The target is the ribonuclease VapC from Bifidobacterium.

Target sequence: MNGGADARRYLLDTNVLSEAMKRDCDPHVLDFLQSLDLPQAFISTISVTELLHGIERLPDGKRRRQLEQALEHLLATFGSRILPFDLPASLNCAAMLAMRERNGRPTAFADAQIAATAKANACVVATRNIKDFEGAGVQLVDPWDF

Starting minibinder: QEEEFEKALLEILKEFFGDGEFESVDDFYDYFFGDDDDDDDDDDDFDDEDADEFMFFMLGLIRLPVLQLLKELRRQQ

In silico complex, binder last:
């Protein structure tokens, strides 16, 4: 009975996930990922959209079908840790976009969606692109500086 | 030892892709990330850096259950 309701929740951005399977994965990123238990790892439906879009671009064949099966299994594995861009997230997103625009640092819409989703769900965003999220009102960690 | 990582990865790969699909970690990486020399005249540049980036992103999620399994194996030592 360890790490119950007080466990830190991390929403993993695309760049962290892309690093994770490289044979030369940065040791700081690996240390960060090793510090997590699987229930602490969250992803957004924005990331799921990116994965599905990438699969849709693949030619029909065995490799595409294998990746479709793997993604289906991953979605089942993550389950409720796949966080939607829903109404509470939308309210956060609109405020973040406007604030960043007023400060002269506009944020890409997908990044604002991810940050807003994380805020609505009390997640820390794990990303290499800390500057893209600064001032958005969400907690951040850079796994490369872990 | 790196043998523990390879064992954990192969177990997770069986779960995701089925028994016997990959017999070694090198087979898995070669299948998805290897430079396959299919030298047909197809000049499709799409499968260069963009394809590798997508493949790392897609398969990066597998690393998390592998790391969890490794933690369990190390506790048994």
């Amino acid at each position: 009975m360890n790490g119950g309701a007080d466990a830190r929740r991390y929403l993993l951005d695309t760049n962290v996930l892309s690093e994770a399977m490289k044979r030369d994965c940065d040791p700081h990123v690996l240390d960060f990922l090793q510090s997590l238990d699987l229930p602490q790892a969250f992803i957004s439906t924005i990331s799921v959209t990116e994965l599905l879009h990438g699969i849709e671009r693949l030619p029909d064949g065995k490799r595409r079908r294998q990746l479709e099966q793997a993604l289906e299994h991953l979605l089942a594995t993550f389950g409720s840790r796949i966080l939607p861009f829903d109404l509470p997230a939308s309210l956060n997103c609109a405020a973040m976009l406007a604030m960043r625009e007023r400060n002269g640092r506009p944020t890409a819409f997908a990044d604002a969606q991810i940050a807003a989703t994380a805020k609505a769900n009390a997640c820390v965003v794990a990303t290499r692109n800390i500057k893209d999220f600064e001032g958005a009102g969400v907690q951040l960690v850079d796994p490369w500086d872990f | 030892q790196e043998e523990e990582f390879e064992k954990a990865l192969l177990e997770i790969l069986k779960e995701f892709f089925g028994d016997g699909e990959f017999e070694s970690v090198d087979d898995f990486y070669d299948y998805f990330f290897g430079d396959d020399d299919d030298d047909d005249d197809d000049d499709d540049d799409f499968d260069d850096e963009d394809a590798d980036e997508f493949m790392f992103f897609m398969l990066g999620l597998i690393r998390l259950p592998v790391l969890q399994l490794l933690k369990e194996l190390r506790r048994q030592q």

All structures and binding effects described here are computed predictions, not experimental measurements.

## Mutant 1

After Phe16Lys, Glu21Leu and Phe46Met, predicted binding deteriorates sharply. In the starting binder, Phe16 in helix 1 lies against the target's Ala70, His73 and Leu74, loop residue Glu21 forms a salt bridge with target Lys62, and Phe46 makes no steady contact. Charging a nonpolar contact and removing an ion pair could both hurt, although the mutant cannot be placed reliably.

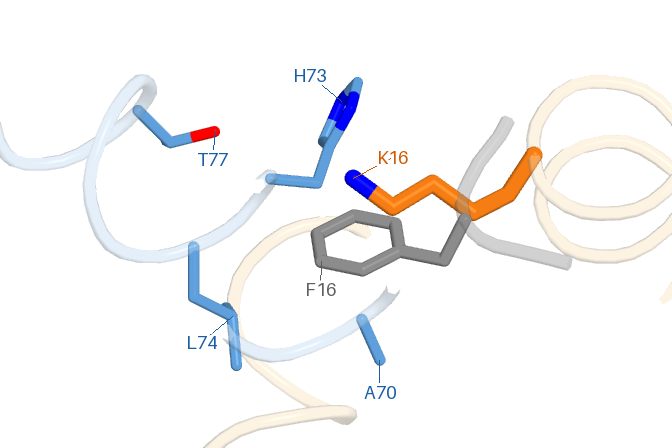
Phe16Lys overlaid on the earlier pose near target Ala70, His73 and Leu74, with the old side chain gray, the new one orange and target residues blue. In every panel, a dashed line is a polar contact in that particular model; the description keeps to bonds found in a majority of the models.

## Mutant 2

For Phe16Trp, Glu21Arg and Phe57Val, the predicted result is weaker binding. Arg21 may repel the target's Lys62, while valine shrinks a helix 4 side chain that touched target Thr14, Leu17, Ser47, Glu50 and Leu51. The pose is too uncertain to assign a cause.

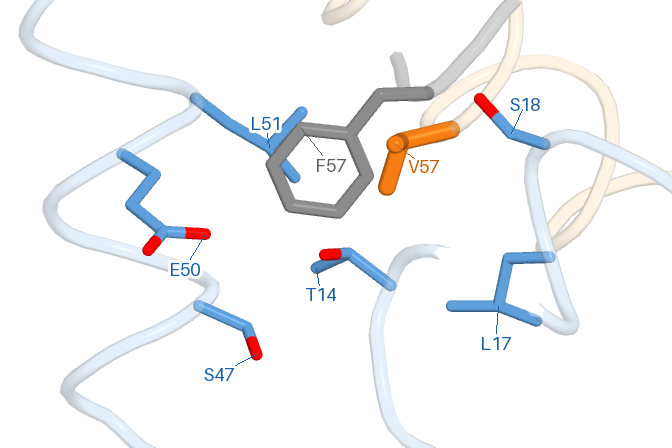
Phe57Val with target Thr14, Leu17, Glu50 and Leu51.

## Mutant 3

Asp26Gln, Phe54Tyr and Met58Arg greatly weaken predicted affinity, leaving no dependable pose. The binder's Asp26 is peripheral, but Phe54 meets target Leu51, Gly54 and Ile55, and Met58 sits among target Leu51, Leu67, Ala70 and Leu71. These nonpolar surroundings probably accommodate a hydroxyl poorly, and a charge worse still.

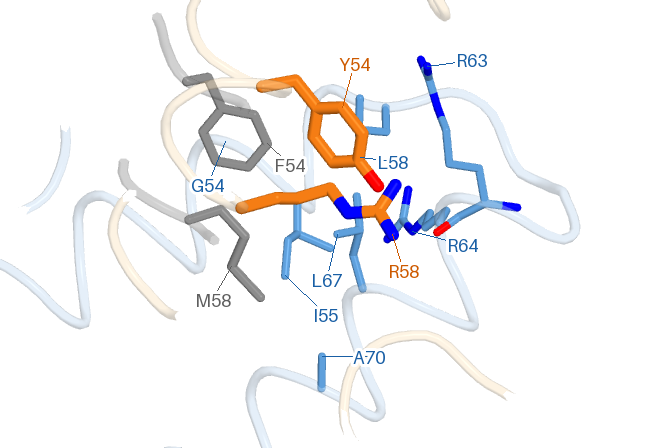
Met58Arg and Phe54Tyr overlaid on the earlier pose near target Ile55, Leu67 and Ala70.

## Mutant 4

Leu64Ser and Leu67Phe amount to a major downgrade in predicted binding. In helix 4, Leu64 contacts the target's Leu12 and Phe78, and Leu67 its Leu33 and Gln34. Serine offers little hydrophobic surface and phenylalanine adds bulk, but the new contacts are unresolved.

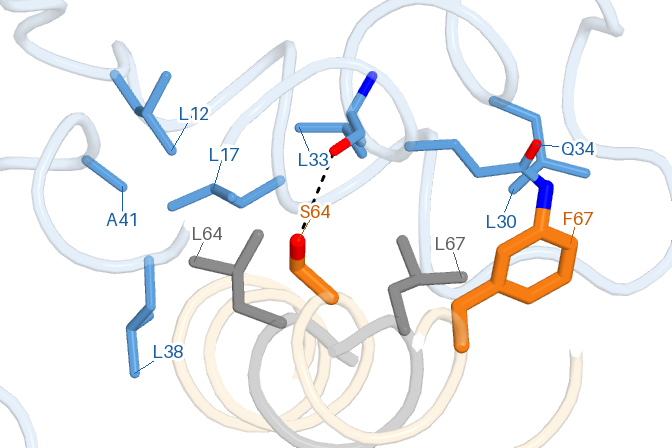
Leu64Ser and Leu67Phe with target Leu12, Leu33 and Gln34.

## Mutant 5

With Tyr31Ala and Lys71Ile, modelled binding falls steeply and the pose becomes uncertain. The binder's Tyr31 hydrogen-bonds to target Gln66, while Lys71 pairs with target Asp37 and bonds to the backbone of Gln34 and Leu36. Neither replacement side chain can make such polar links, which may explain the loss.

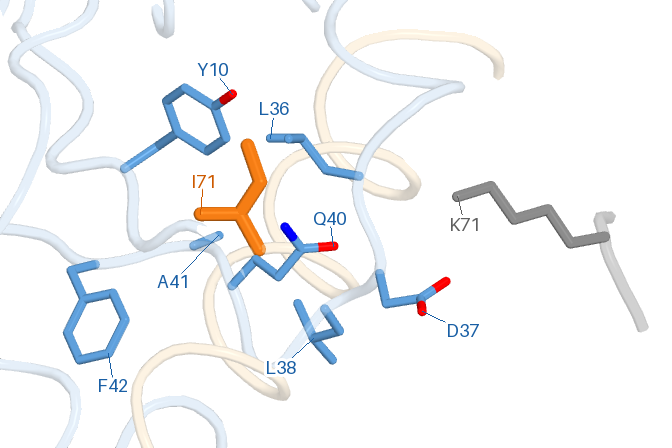
Lys71Ile overlaid on the earlier pose near target Leu36 and Asp37.

## Mutant 6

The predicted effect of Phe32Val and Leu61Trp is a large decrease in binding. Phe32 in helix 2 rests on the target's Arg63 and Leu67, and Leu61 nestles among its Leu17, Ile43, Leu74 and Phe78. Tryptophan may overfill that pocket and valine may reach too little, though no reliable pose confirms either.

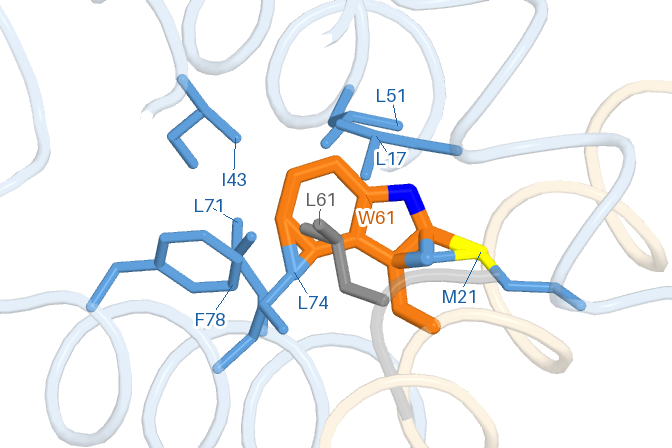
Leu61Trp with target Leu17, Ile43, Leu74 and Phe78.

## Mutant 7

Glu15Val, Phe54His and Lys71Arg lower predicted affinity. The binder's Glu15 only grazes target His73. Histidine brings polarity to the nonpolar site around target Leu51 and Ile55, and arginine keeps the charge of Lys71 but alters its geometry. The mutant's own contacts are uncertain.

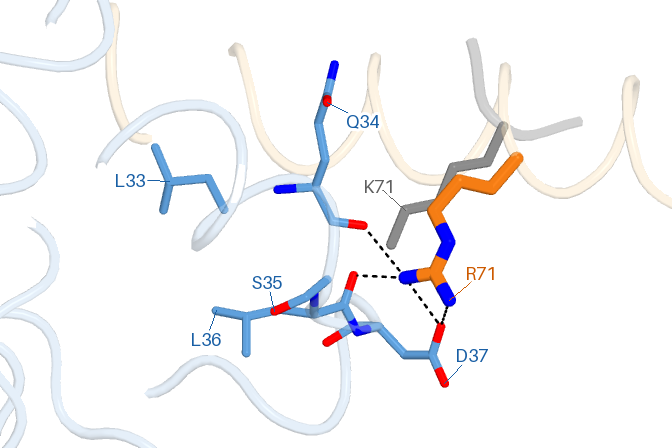
Lys71Arg with target Gln34, Leu36 and Asp37.

## Mutant 8

Phe56Leu, Phe57Thr and Leu67Gln represent a major upgrade in predicted binding, and this mutant becomes the running best. All three lie in helix 4. Leu56 keeps the target's Ser18 and Lys22 but releases Met21. Thr57 keeps target Thr14, Leu17 and Leu51 while giving up Ser47 and Glu50. Gln67 trades packing for a hydrogen bond to the backbone of target Leu33. Smaller side chains may let the helix seat better, and the amide may anchor it, but their contributions cannot be separated.

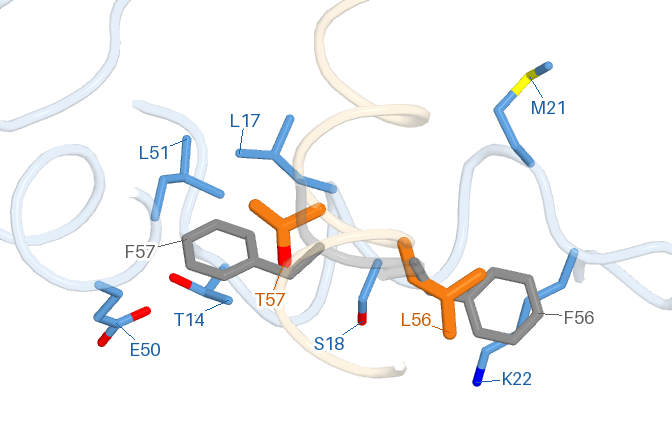
Phe57Thr and Phe56Leu with target Thr14, Leu17, Ser18 and Lys22.

## Mutant 9

Following Phe5Pro, Asp45Leu and Gln67Phe, computed binding worsens markedly. Pro5 loses the contact with target Met21 and may disturb helix 1. Phe67 exchanges the backbone hydrogen bond for packing against target Leu30, Leu33 and Gln34, and Leu45 newly reaches target Leu58 and Arg63. The added packing apparently fails to compensate.

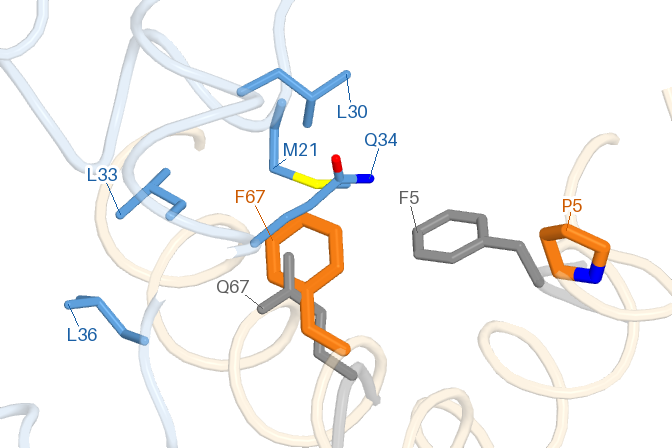
Gln67Phe and Phe5Pro with target Met21, Leu30, Leu33 and Gln34.

## Mutant 10

For Gln67Asn and Lys71Leu, the prediction is a large drop in binding, with no trustworthy pose. The shorter asparagine may not reach the backbone of target Leu33, and leucine cannot form the salt bridge to target Asp37.

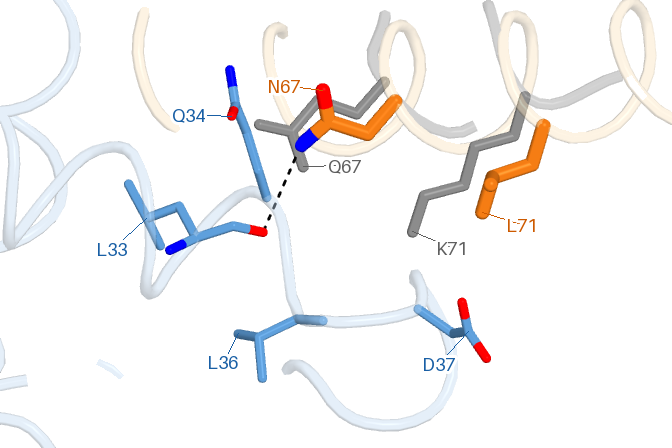
Gln67Asn and Lys71Leu with target Leu33, Leu36 and Asp37.

## Mutant 11

Phe32Met and Arg63Phe reduce predicted affinity. The binder's Met32 retains target Arg63 and Leu67 but loses Gln66. In helix 4, Phe63 spreads over target Ala20, Met21, Leu30, Leu33 and Gln34, but forfeits the arginine's hydrogen bond to the Ala20 backbone. Broader nonpolar contact again accompanies a poorer result.

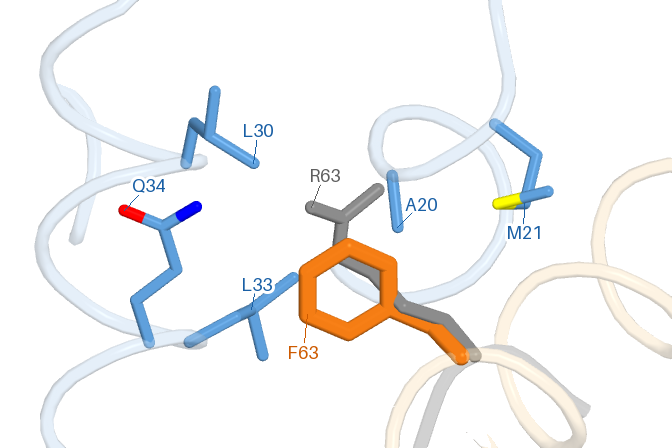
Arg63Phe with target Ala20, Met21, Leu30 and Leu33.

## Mutant 12

Phe32Leu and Pro65Ile are an upgrade in predicted binding, and both are carried into the running best. Leu32 holds the same target residues as Met32 did, Arg63 and Leu67. Pro65 touched only target Thr77, whereas Ile65 also reaches Leu38 and Phe78. Nearby, the binder's Leu64 leaves target Phe78 and gains Leu33, and Thr57 gains a hydrogen bond to the backbone of target Thr14. Replacing proline plausibly regularizes helix 4 as well as extending its packing, though neither change is tested alone.

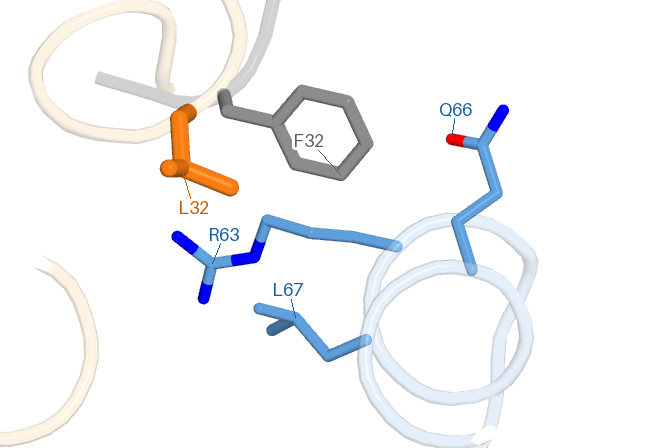
Phe32Leu with target Arg63, Gln66 and Leu67.

## Mutant 13

After Glu15Tyr, Tyr29Arg and Ala51His, predicted binding declines. Tyr15 remains marginal, and His51 picks up target Arg57. In helix 2, Arg29 preserves the hydrogen bond to the backbone of target Met21 but brings positive charge close to target Arg23. That repulsion may outweigh a new salt bridge between Arg23 and the binder's Asp30.

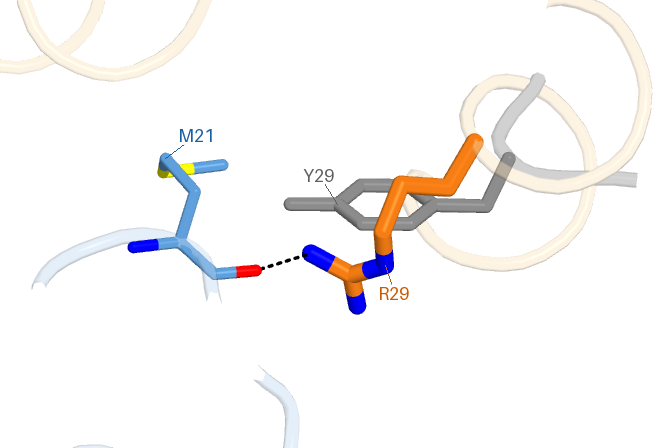
Tyr29Arg with target Met21.

## Mutant 14

The computed effect of Asp45Ala and Phe46Tyr on binding is negligible, so the running best stands. Neither helix 3 position touches the target steadily before or after, which probably explains the tolerance.

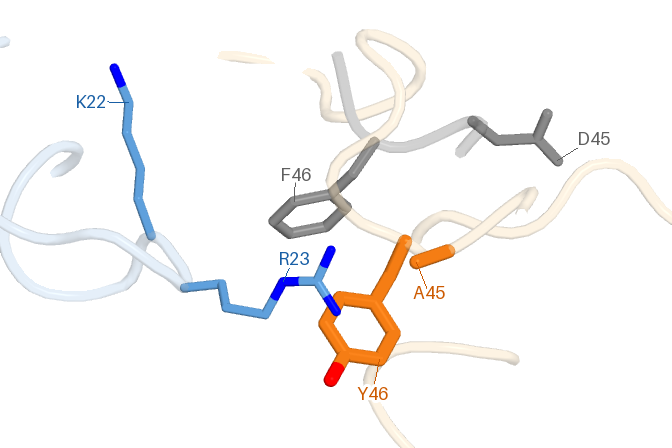
Phe46Tyr and Asp45Ala with target Lys22 and Arg23.

## Mutant 15

Leu9Ile, Phe16Tyr and Met55Ile weaken predicted affinity. Ile9 makes firmer contact with target Met21, and Tyr16 adds a hydrogen bond to target Thr77. However, Ile55 loses target Leu58, and the binder's Thr57 loses its bond to target Thr14. The short, branched isoleucine at position 55 may unsettle helix 4.

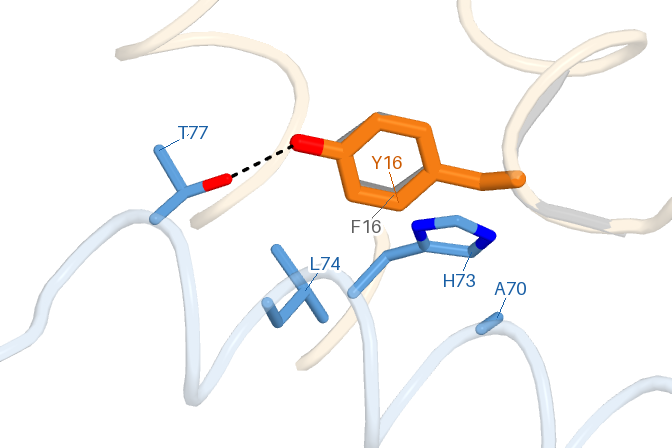
Phe16Tyr with target Ala70, His73, Leu74 and Thr77.

## Mutant 16

Phe17Lys, Asp50Glu and Leu59Trp are a severe downgrade in predicted binding, and the pose is unresolved. The binder's Phe17 covers target Gln66, Leu67 and Ala70, Leu59 touches target Met21, and Asp50 has no steady partner. A buried lysine or a crowded tryptophan could be responsible.

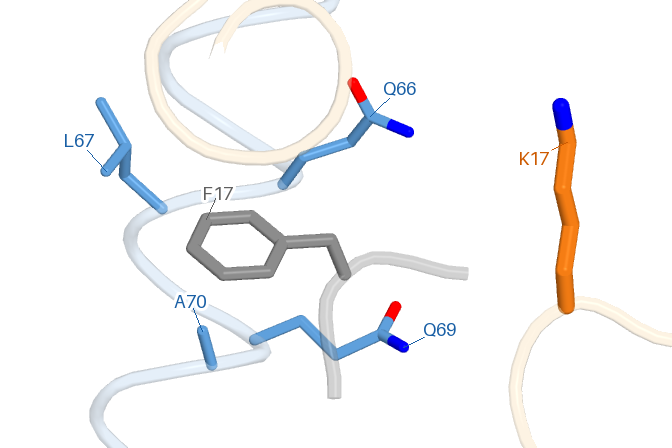
Phe17Lys overlaid on the earlier pose near target Gln66, Leu67 and Ala70.

## The final design

Mutant 12 is the overall best, carrying Phe32Leu, Phe56Leu, Phe57Thr, Pro65Ile and Leu67Gln. Its interface is modelled with confidence, and its predicted binding far exceeds that of the starting design.

Final sequence: QEEEFEKALLEILKEFFGDGEFESVDDFYDYLFGDDDDDDDDDDDFDDEDADEFMLTMLGLIRLIVQQLLKELRRQQ

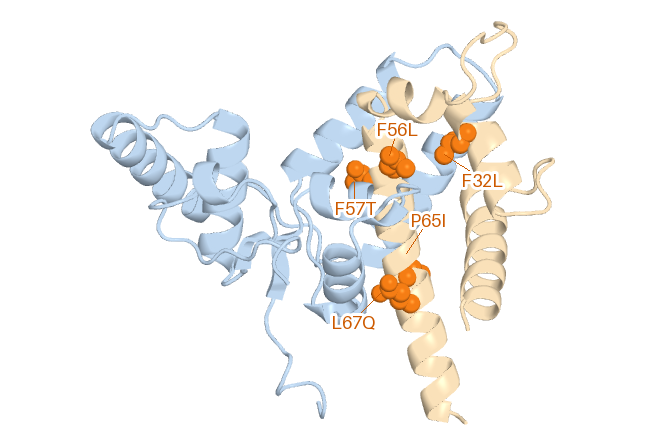
The final complex, with the target pale blue, the binder pale orange and side chains that differ from the start as orange spheres.

## What the predictions favor

The predictions favor an uninterrupted helix 4 laid along the target's hydrophobic surface. The binder's Phe54, Met55, Met58, Leu61, Leu64 and Ile65 provide the nonpolar core, with compact Leu56 and Thr57 beside target Ser18 and Thr14. From the other helices, Phe16 and Phe17 cover the area around target Ala70, while Tyr31 and Leu32 meet target Arg63, Gln66 and Leu67. At the edge, polar side chains with sufficient reach are preferred: Gln67, Gln68 and Lys71 bond to the target backbone between Leu33 and Leu38, and Lys71 pairs with target Asp37.

Because changes always come in groups, rules for single positions remain inferences. The results argue against charges at binder positions 16, 17 and 58, polar rings at 54, tryptophan at 59 or 61, phenylalanine at 63 or 67, replacement of Lys71, and positive charge near target Arg23.